# Minibinder design against Thioredoxin-like protein 1

The target was Thioredoxin-like protein 1 from Endopterygota.

Target sequence: MGAVRIINDDRHFHGELASAGQKLVVVDFTASWCGPCQRIAPIFEQLSLKYPKAVFLKVDVDKCADTASVQDVRAMPTFIFYRKRAKLGQCQGADPVGLESKIQQFYGTGDSDDTDDTAADSLSGHVRNTDNAYYHIFVMILLAVILYYWNKYQ

Starting binder: MTREEFIKKARKLAKKIQKYIKEKYGLDSSQYDNPESDTYYIKVKGKKKISVKEFHKMMREVYKEYDDEFPDFSGLTIILED

Folding the sequences together gives this model.
Amino acid sequence: MGAVRIINDDRHFHGELASAGQKLVVVDFTASWCGPCQRIAPIFEQLSLKYPKAVFLKVDVDKCADTASVQDVRAMPTFIFYRKRAKLGQCQGADPVGLESKIQQFYGTGDSDDTDDTAADSLSGHVRNTDNAYYHIFVMILLAVILYYWNKYQ
Amino acid sequence: MTREEFIKKARKLAKKIQKYIKEKYGLDSSQYDNPESDTYYIKVKGKKKISVKEFHKMMREVYKEYDDEFPDFSGLTIILED
């Protein structure tokens, strides 16, 4: 079960940005008619499980046209990163490697005062907290990337 | 497919899309290959000529027109610039 939240309207969008506090918010601006958007959607779902301290939102540009217009969405798909309602950056296009790279970049910069969970696990080895909880997610993301490149280069 | 084969297919499809956009919307565009990206880009010059909502409508029409190629070749990204 992925953690991606479906946005119903502009009020809902801003409510989610507000309720996220200091957490990174990653927003997938997508459309049902957009083939690349549909192909990256499972990867976006998997990322929502891998980065549980971030909030992952999905906005359909047809159902939320005003939101997508105000947020200046100029490519399909576009992933926009927010913290405290401010845009941190974006990714344009269905680029799974670039998407995760940007998540990693922003995930660590604003969340440092609430990141002691890895320090507690380092004493007993690397396996206890992240390997068991995230091993399957990490493997699934690697497989998706590998299968994508394998299919791309066949 | 190899990266070289991917780029050849992407350039061919991009040319068709650029022609479609020019003929139907009057917008110029250019192609952009970023070797560090999994997608091939078409940069459409129309920021001052169409709204973001008009851009989304145009994108819907492009994806519908080239649907047979997009499901099999989803490596293109169309960006509204300039």

All structures and binding effects described here were predicted by computation, and none was measured.

## Step 1: p.Ser74Ala

The p.Ser74Ala variant brought no predicted gain or loss. The binder's loop residue Ser74 had hydrogen-bonded to target Arg39 and rested against it. Alanine kept only the packing, suggesting that the hydroxyl contributed little. The starting binder remained the working design.

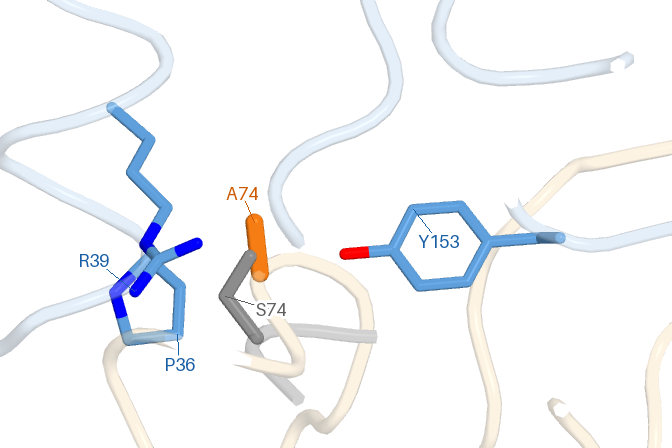
p.Ser74Ala near target Pro36, Arg39 and Tyr153, with the old side chain gray, the new one orange and target residues blue. Here and below, any dashes link polar atoms that lie close in one sampled model; the text counts only contacts that most of the models share.

## Step 2: p.Val52Glu

The p.Val52Glu variant was expected to bind less tightly than the working design and was dropped. In binder helix 2, glutamate still met target Ser69, as valine had, but placed a negative charge near target Asp72. Repulsion was a plausible cause, and binder Lys53 also lost its salt bridge to target Asp66.

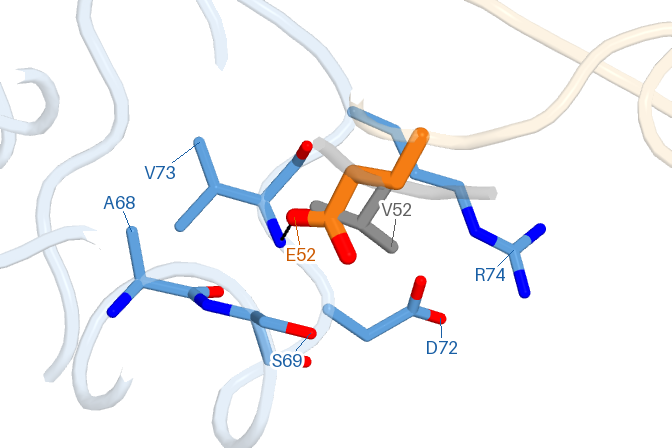
p.Val52Glu near target Ser69, Asp72 and Arg74.

## Step 3: p.Thr2Val/p.Leu76Met/p.Leu80Glu

What p.Thr2Val/p.Leu76Met/p.Leu80Glu did was reduce predicted binding, so it was discarded. Binder position 2 had no lasting contact either way, and position 76 lost a faint touch on target Pro36. In strand 3, Glu80 kept leucine's backbone pairing with target Arg74 and added a salt bridge to it. These contacts did not explain the decline.

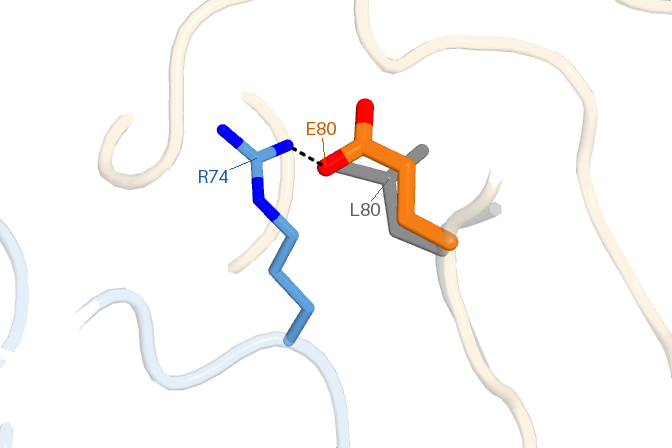
p.Leu80Glu beside target Arg74.

## Step 4: p.Ile78Asp

The p.Ile78Asp variant was a drop, with far weaker predicted binding. Both side chains, in binder strand 3, only grazed target Arg74, Ala75 and Met76, but neighboring Ile79 lost contact with target Gln92. Isoleucine may have supported the binder's own fold, a role poorly suited to a charged residue.

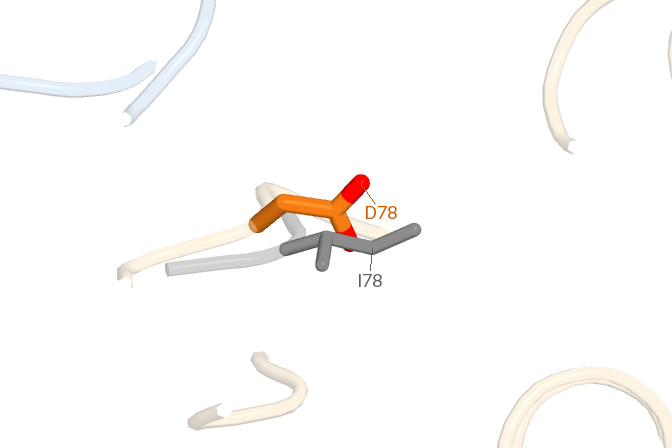
p.Ile78Asp, with the old binder overlaid on the new pose and no target residue near enough to draw.

## Step 5: p.Val52Pro

The p.Val52Pro variant was expected to bind more weakly and was set aside. Valine's packing against target Ser69 dwindled to a light touch on Ser69 and Asp72. Binder Lys53 and His56 lost contact with target Ala65 and Val61, respectively, so proline may have disturbed the seating of helix 2.

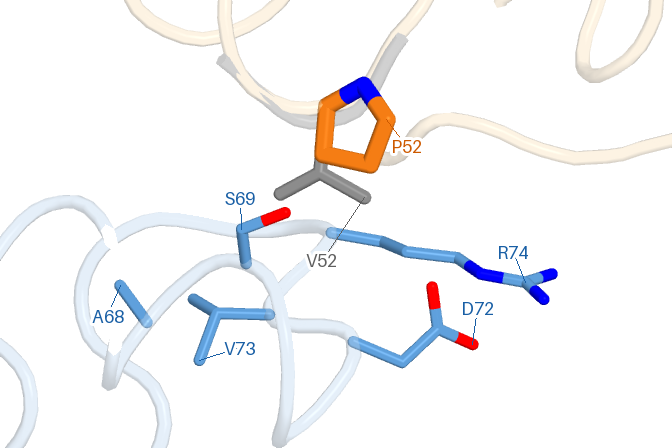
p.Val52Pro near target Ser69, Asp72 and Arg74.

## Step 6: p.Pro71Asn

The effect of p.Pro71Asn was to boost predicted binding, and this variant became the working design. Pro71, in binder helix 3, had made no lasting target contact, whereas the Asn71 backbone hydrogen-bonded to target Arg39. Binder Phe70 also gained packing on target Pro36, and Phe6 on target Tyr153. Removing proline's constraint may have let this segment settle against the target.

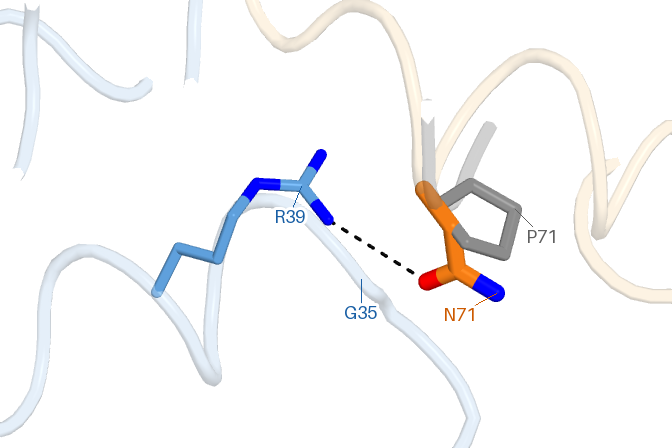
p.Pro71Asn near target Gly35 and Arg39.

## Step 7: p.Ile78Phe

The p.Ile78Phe variant was rejected, as its modelled binding was much worse. Like isoleucine, phenylalanine scarcely reached the target, yet binder Met1 and Phe6 came away from target Tyr153. With both aspartate and a bulky hydrophobic ring faring badly, position 78 seemed to need isoleucine's shape within the binder.

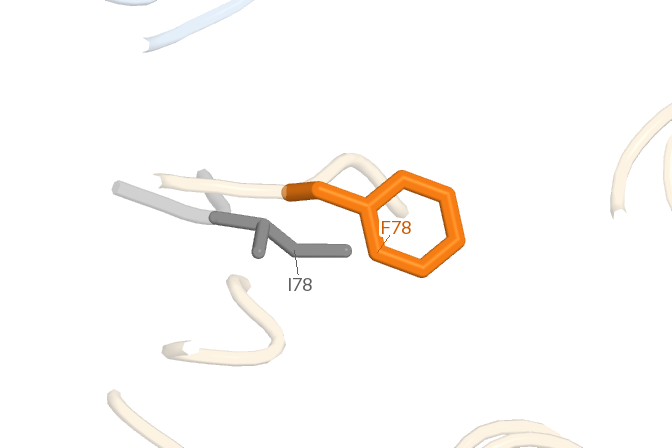
p.Ile78Phe, with no target residue near enough to draw.

## Step 8: p.Lys53Tyr

The p.Lys53Tyr variant was expected to bind about as well as the working design, which kept lysine. Tyrosine preserved this helix 2 position's packing against target Ala65, Asp66 and Ser69, and replaced the salt bridge to Asp66 with a hydrogen bond. A positive charge was apparently optional here.

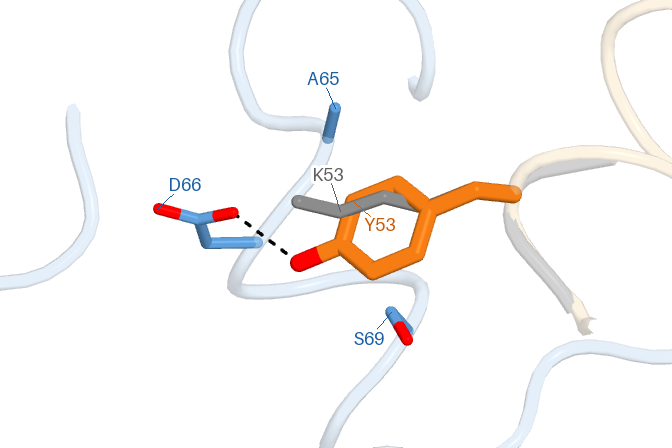
p.Lys53Tyr against target Ala65, Asp66 and Ser69.

## Step 9: p.Phe55Gln

What p.Phe55Gln did was leave predicted binding about where it was, and it was not adopted. Phenylalanine in binder helix 2 had lain against target Arg74. Glutamine did too, adding hydrogen bonds to its side chain and backbone, but binder Asp82 lost its salt bridge to that arginine. Gains and losses may have cancelled.

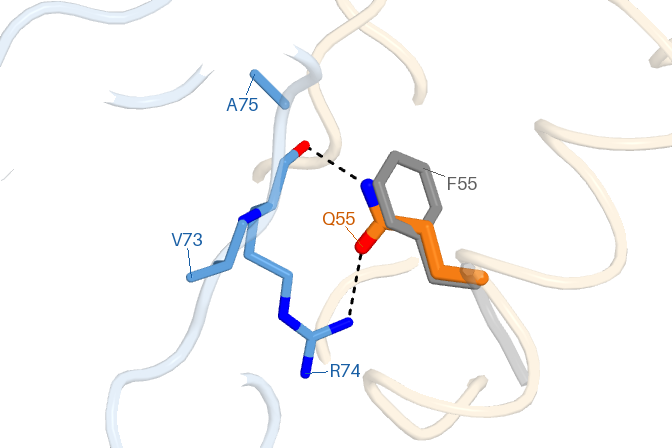
p.Phe55Gln beside target Val73, Arg74 and Ala75.

## Step 10: p.Lys64Arg

The p.Lys64Arg variant showed no computed gain or loss, so lysine stayed. Both residues, in binder helix 2, merely brushed target Trp33. Exchanging one long, positive side chain for another at the rim probably changed little.

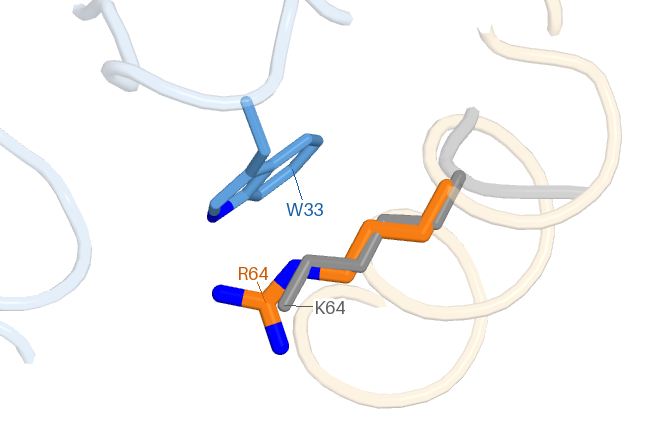
p.Lys64Arg near target Trp33.

## Step 11: p.Met59Tyr/p.Ser74Gln/p.Leu80Trp

The p.Met59Tyr/p.Ser74Gln/p.Leu80Trp variant was expected to bind far less tightly and was dropped. In binder helix 2, Tyr59 extended methionine's contact with target Trp33 to Ala75 and Met76. Gln74 lost serine's hydrogen bond to target Arg39 and its packing on Pro36 and Lys152, while Trp80 kept leucine's contacts with target Arg74. The added bulk may have strained the fit, but no single mutation could be blamed.

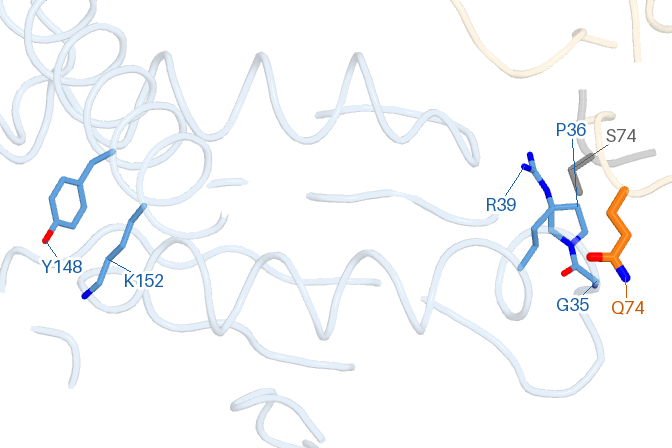
p.Ser74Gln near target Pro36, Arg39 and Lys152.

## Step 12: p.Tyr63Trp

The effect of p.Tyr63Trp was to cut predicted binding sharply, and tyrosine was retained. Both rings, projecting from binder helix 2, packed against target Trp33, Cys34 and Pro36. Elsewhere, the binder lost its hold on target Tyr153 and a hydrogen bond to Tyr149. The larger ring may have shifted the binder, though the local contacts gave no explanation.

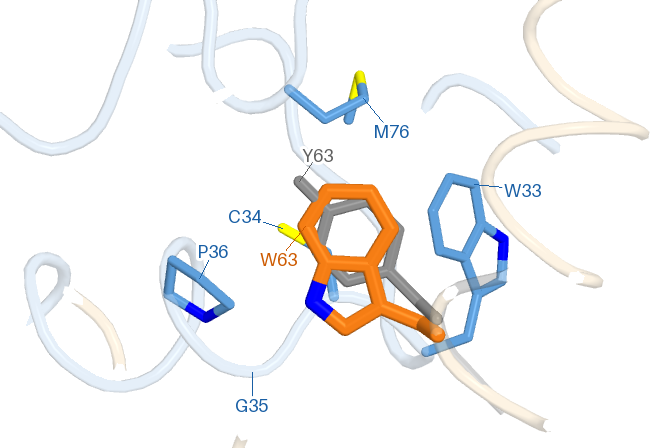
p.Tyr63Trp against target Trp33, Cys34 and Pro36.

## Step 13: p.Met1Leu

The p.Met1Leu variant came out level in predicted binding and was not carried forward. At the binder's N-terminus, leucine rested on target Tyr153 as methionine had, consistent with their similar size and hydrophobicity.

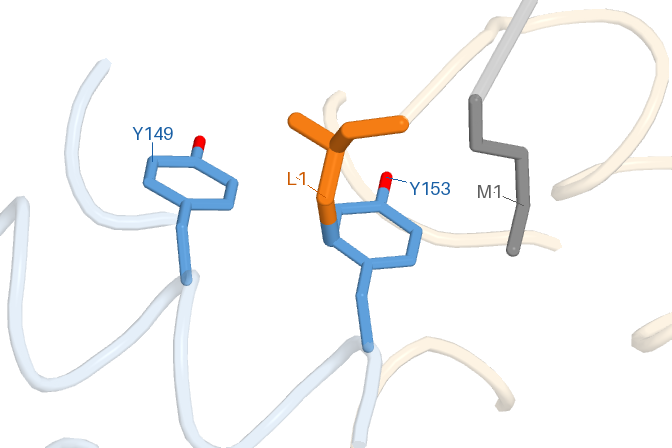
p.Met1Leu near target Tyr149 and Tyr153.

## Step 14: p.Phe70Asn

The p.Phe70Asn variant was expected to bind much more weakly and was discarded. Phe70, in binder helix 3, had packed on target Pro36 and hydrogen-bonded through its backbone to Arg39. Asparagine held neither contact, and binder Asn71 also lost its bond to Arg39. Although binder Phe73 now reached Pro36, the ring at position 70 appeared to anchor this segment.

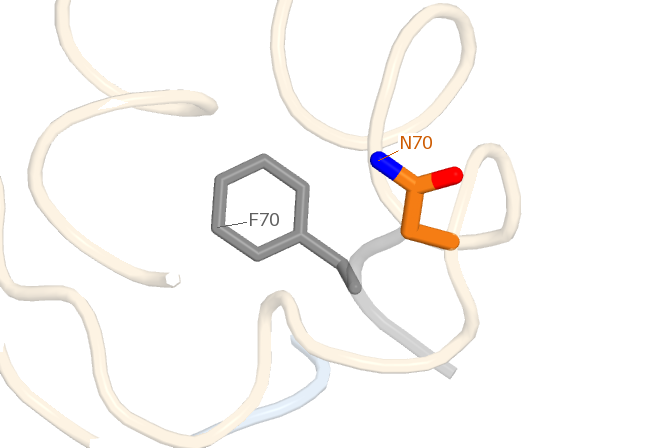
p.Phe70Asn, with the old binder overlaid on the new pose and no target residue near enough to draw.

## Step 15: p.Met1Ile/p.Ile79Asn/p.Leu80Glu

What p.Met1Ile/p.Ile79Asn/p.Leu80Glu did was leave modelled binding essentially unchanged, so the working design stood. Binder position 1 lost contact with target Tyr153. In strand 3, Asn79 traded packing on target Gln92 for a hydrogen bond to it and touched Ala75. Glu80 exchanged backbone pairing and packing with target Arg74 for a salt bridge. The new polar contacts may only have offset the losses.

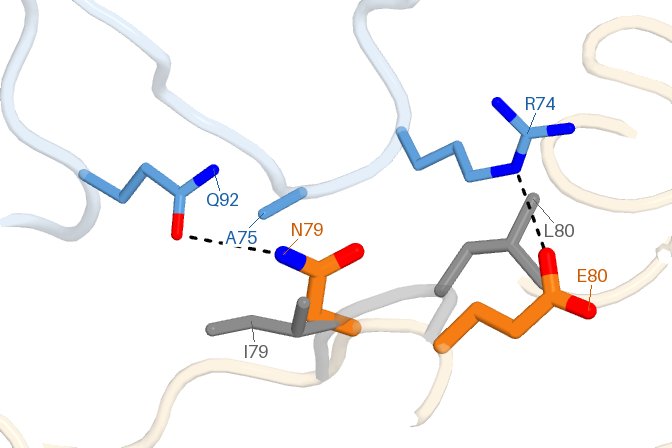
p.Ile79Asn/p.Leu80Glu near target Arg74, Ala75 and Gln92.

## Step 16: p.Lys53Leu/p.Arg60Asn/p.Phe73Lys

The p.Lys53Leu/p.Arg60Asn/p.Phe73Lys variant was a drop, with far poorer predicted binding. Binder helix 2 lost its salt bridges to target Asp66 and Asp62, although Leu53 still met Ala65 and Ser69, and Asn60 still met Trp33. In the binder's loop, Lys73 lost phenylalanine's slight contact with target Arg39 and Lys152. Leaving the aspartates without these partners may have hurt, but the mutations' effects could not be separated.

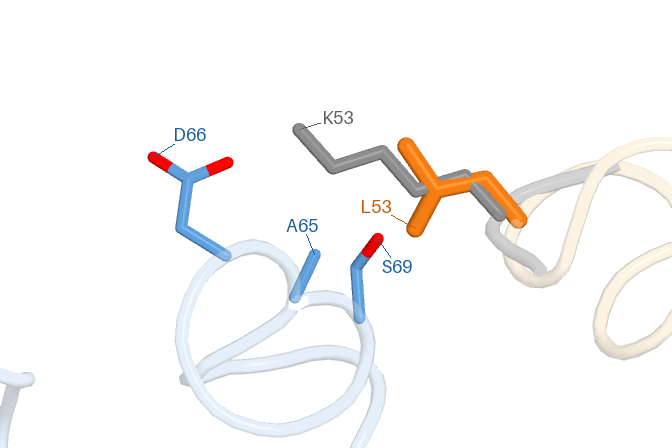
p.Lys53Leu near target Ala65, Asp66 and Ser69.

## Step 17: p.Val52Asp/p.Thr77Leu/p.Leu80Val

The p.Val52Asp/p.Thr77Leu/p.Leu80Val variant was expected to bind less tightly and was set aside. Binder Asp52 still touched target Ser69. In strand 3, Leu77 extended threonine's contact with target Gly93 to Ala75 and Gln92, while Val80 kept the backbone pairing with target Arg74 but lost the packing. The acid at position 52 was a suspect, given step 2, but was not tested alone.

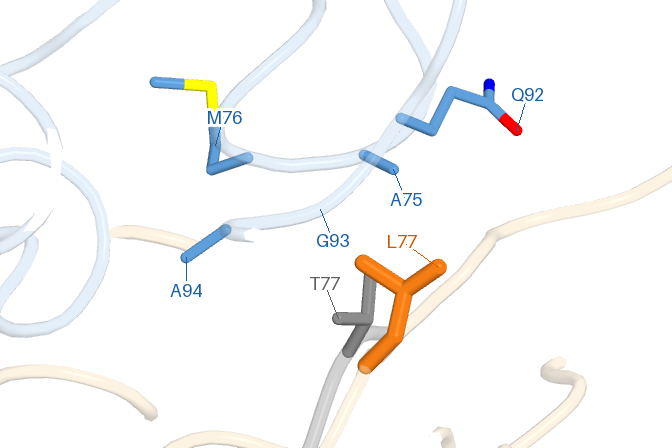
p.Thr77Leu near target Ala75, Gln92 and Gly93.

## Step 18: p.Asp38Asn/p.Thr39Leu/p.Val52Ile

The effect of p.Asp38Asn/p.Thr39Leu/p.Val52Ile was to strengthen predicted binding, making this the new working design. The binder's loop residue Asp38 had sat near the like-charged target Asp95. Asparagine hydrogen-bonded to Asp95 instead, giving up contacts with Tyr149 and Lys152. Binder Thr39 had only skimmed target Gln92, whereas leucine lay across Gly93, Ala94 and Asp95. Ile52 kept valine's contact with target Ser69 and also reached Arg74.

Charge relief and fuller packing plausibly helped, though no mutation could be credited alone. Binder Met1 and Phe6 lost target Tyr153 here too, so that loss probably did not by itself explain the earlier declines.

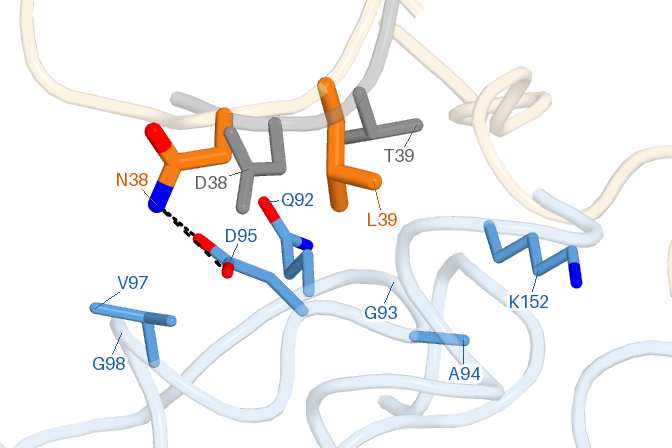
p.Asp38Asn/p.Thr39Leu near target Gln92, Gly93, Ala94 and Asp95.

## Step 19: p.Asp82Glu

The p.Asp82Glu variant offered no predicted gain or loss, so aspartate stayed. At the binder's C-terminus, the longer glutamate replaced a salt bridge to target Arg74 with packing and approached the like-charged target Asp72. A new backbone hydrogen bond from binder Glu81 to Arg74 may have compensated.

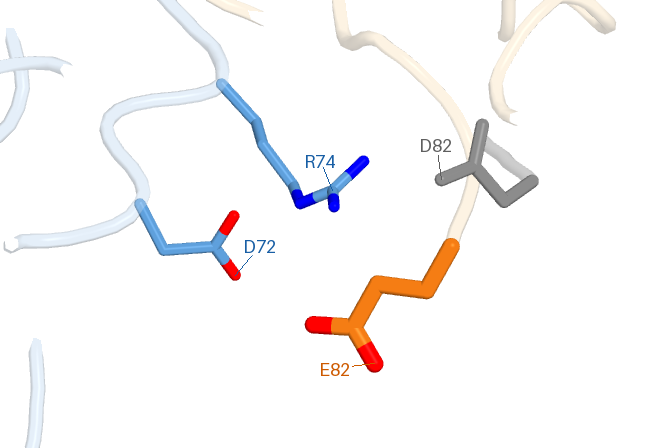
p.Asp82Glu near target Asp72 and Arg74.

## The final design

The best design came from step 18 and carried p.Asp38Asn/p.Thr39Leu/p.Val52Ile/p.Pro71Asn. It was predicted to bind far better than the starting binder, with a confidently modelled interface.

Final binder: MTREEFIKKARKLAKKIQKYIKEKYGLDSSQYDNPESNLYYIKVKGKKKISIKEFHKMMREVYKEYDDEFNDFSGLTIILED

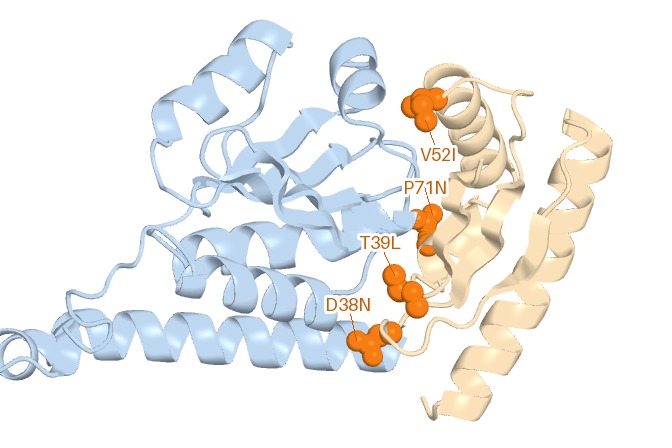
The final complex, with the target pale blue, the binder pale orange and side chains that differ from the start as orange spheres.

## What the predictions favored

Binder helix 2 carried much of the interface. The predictions favored a branched hydrophobic residue at position 52, against target Ser69, over an acid or proline. Position 53 accepted lysine or tyrosine, each offering target Asp66 a polar partner, and position 55 accepted phenylalanine or glutamine against target Arg74. Binder Met59, Arg60 and Tyr63 gathered around target Trp33, with tyrosine strongly preferred to tryptophan at 63. Binder His56 bonded to the backbone of target Val73 but was never varied.

Facing target Pro36 and Arg39, the predictions favored phenylalanine at binder position 70 and asparagine over proline at 71. Facing target Gly93 to Asp95, they favored neutral, polar Asn38 with hydrophobic Leu39, tested only together with Ile52. In strand 3, Leu80 paired with the backbone of target Arg74, and Ile78 was best left alone despite its minimal contact.

The models argued against placing acids near target Asp72 at binder position 52 or, less certainly, near target Asp95. Added salt bridges or hydrogen bonds to target Arg74 brought no predicted improvement in the variants that made them.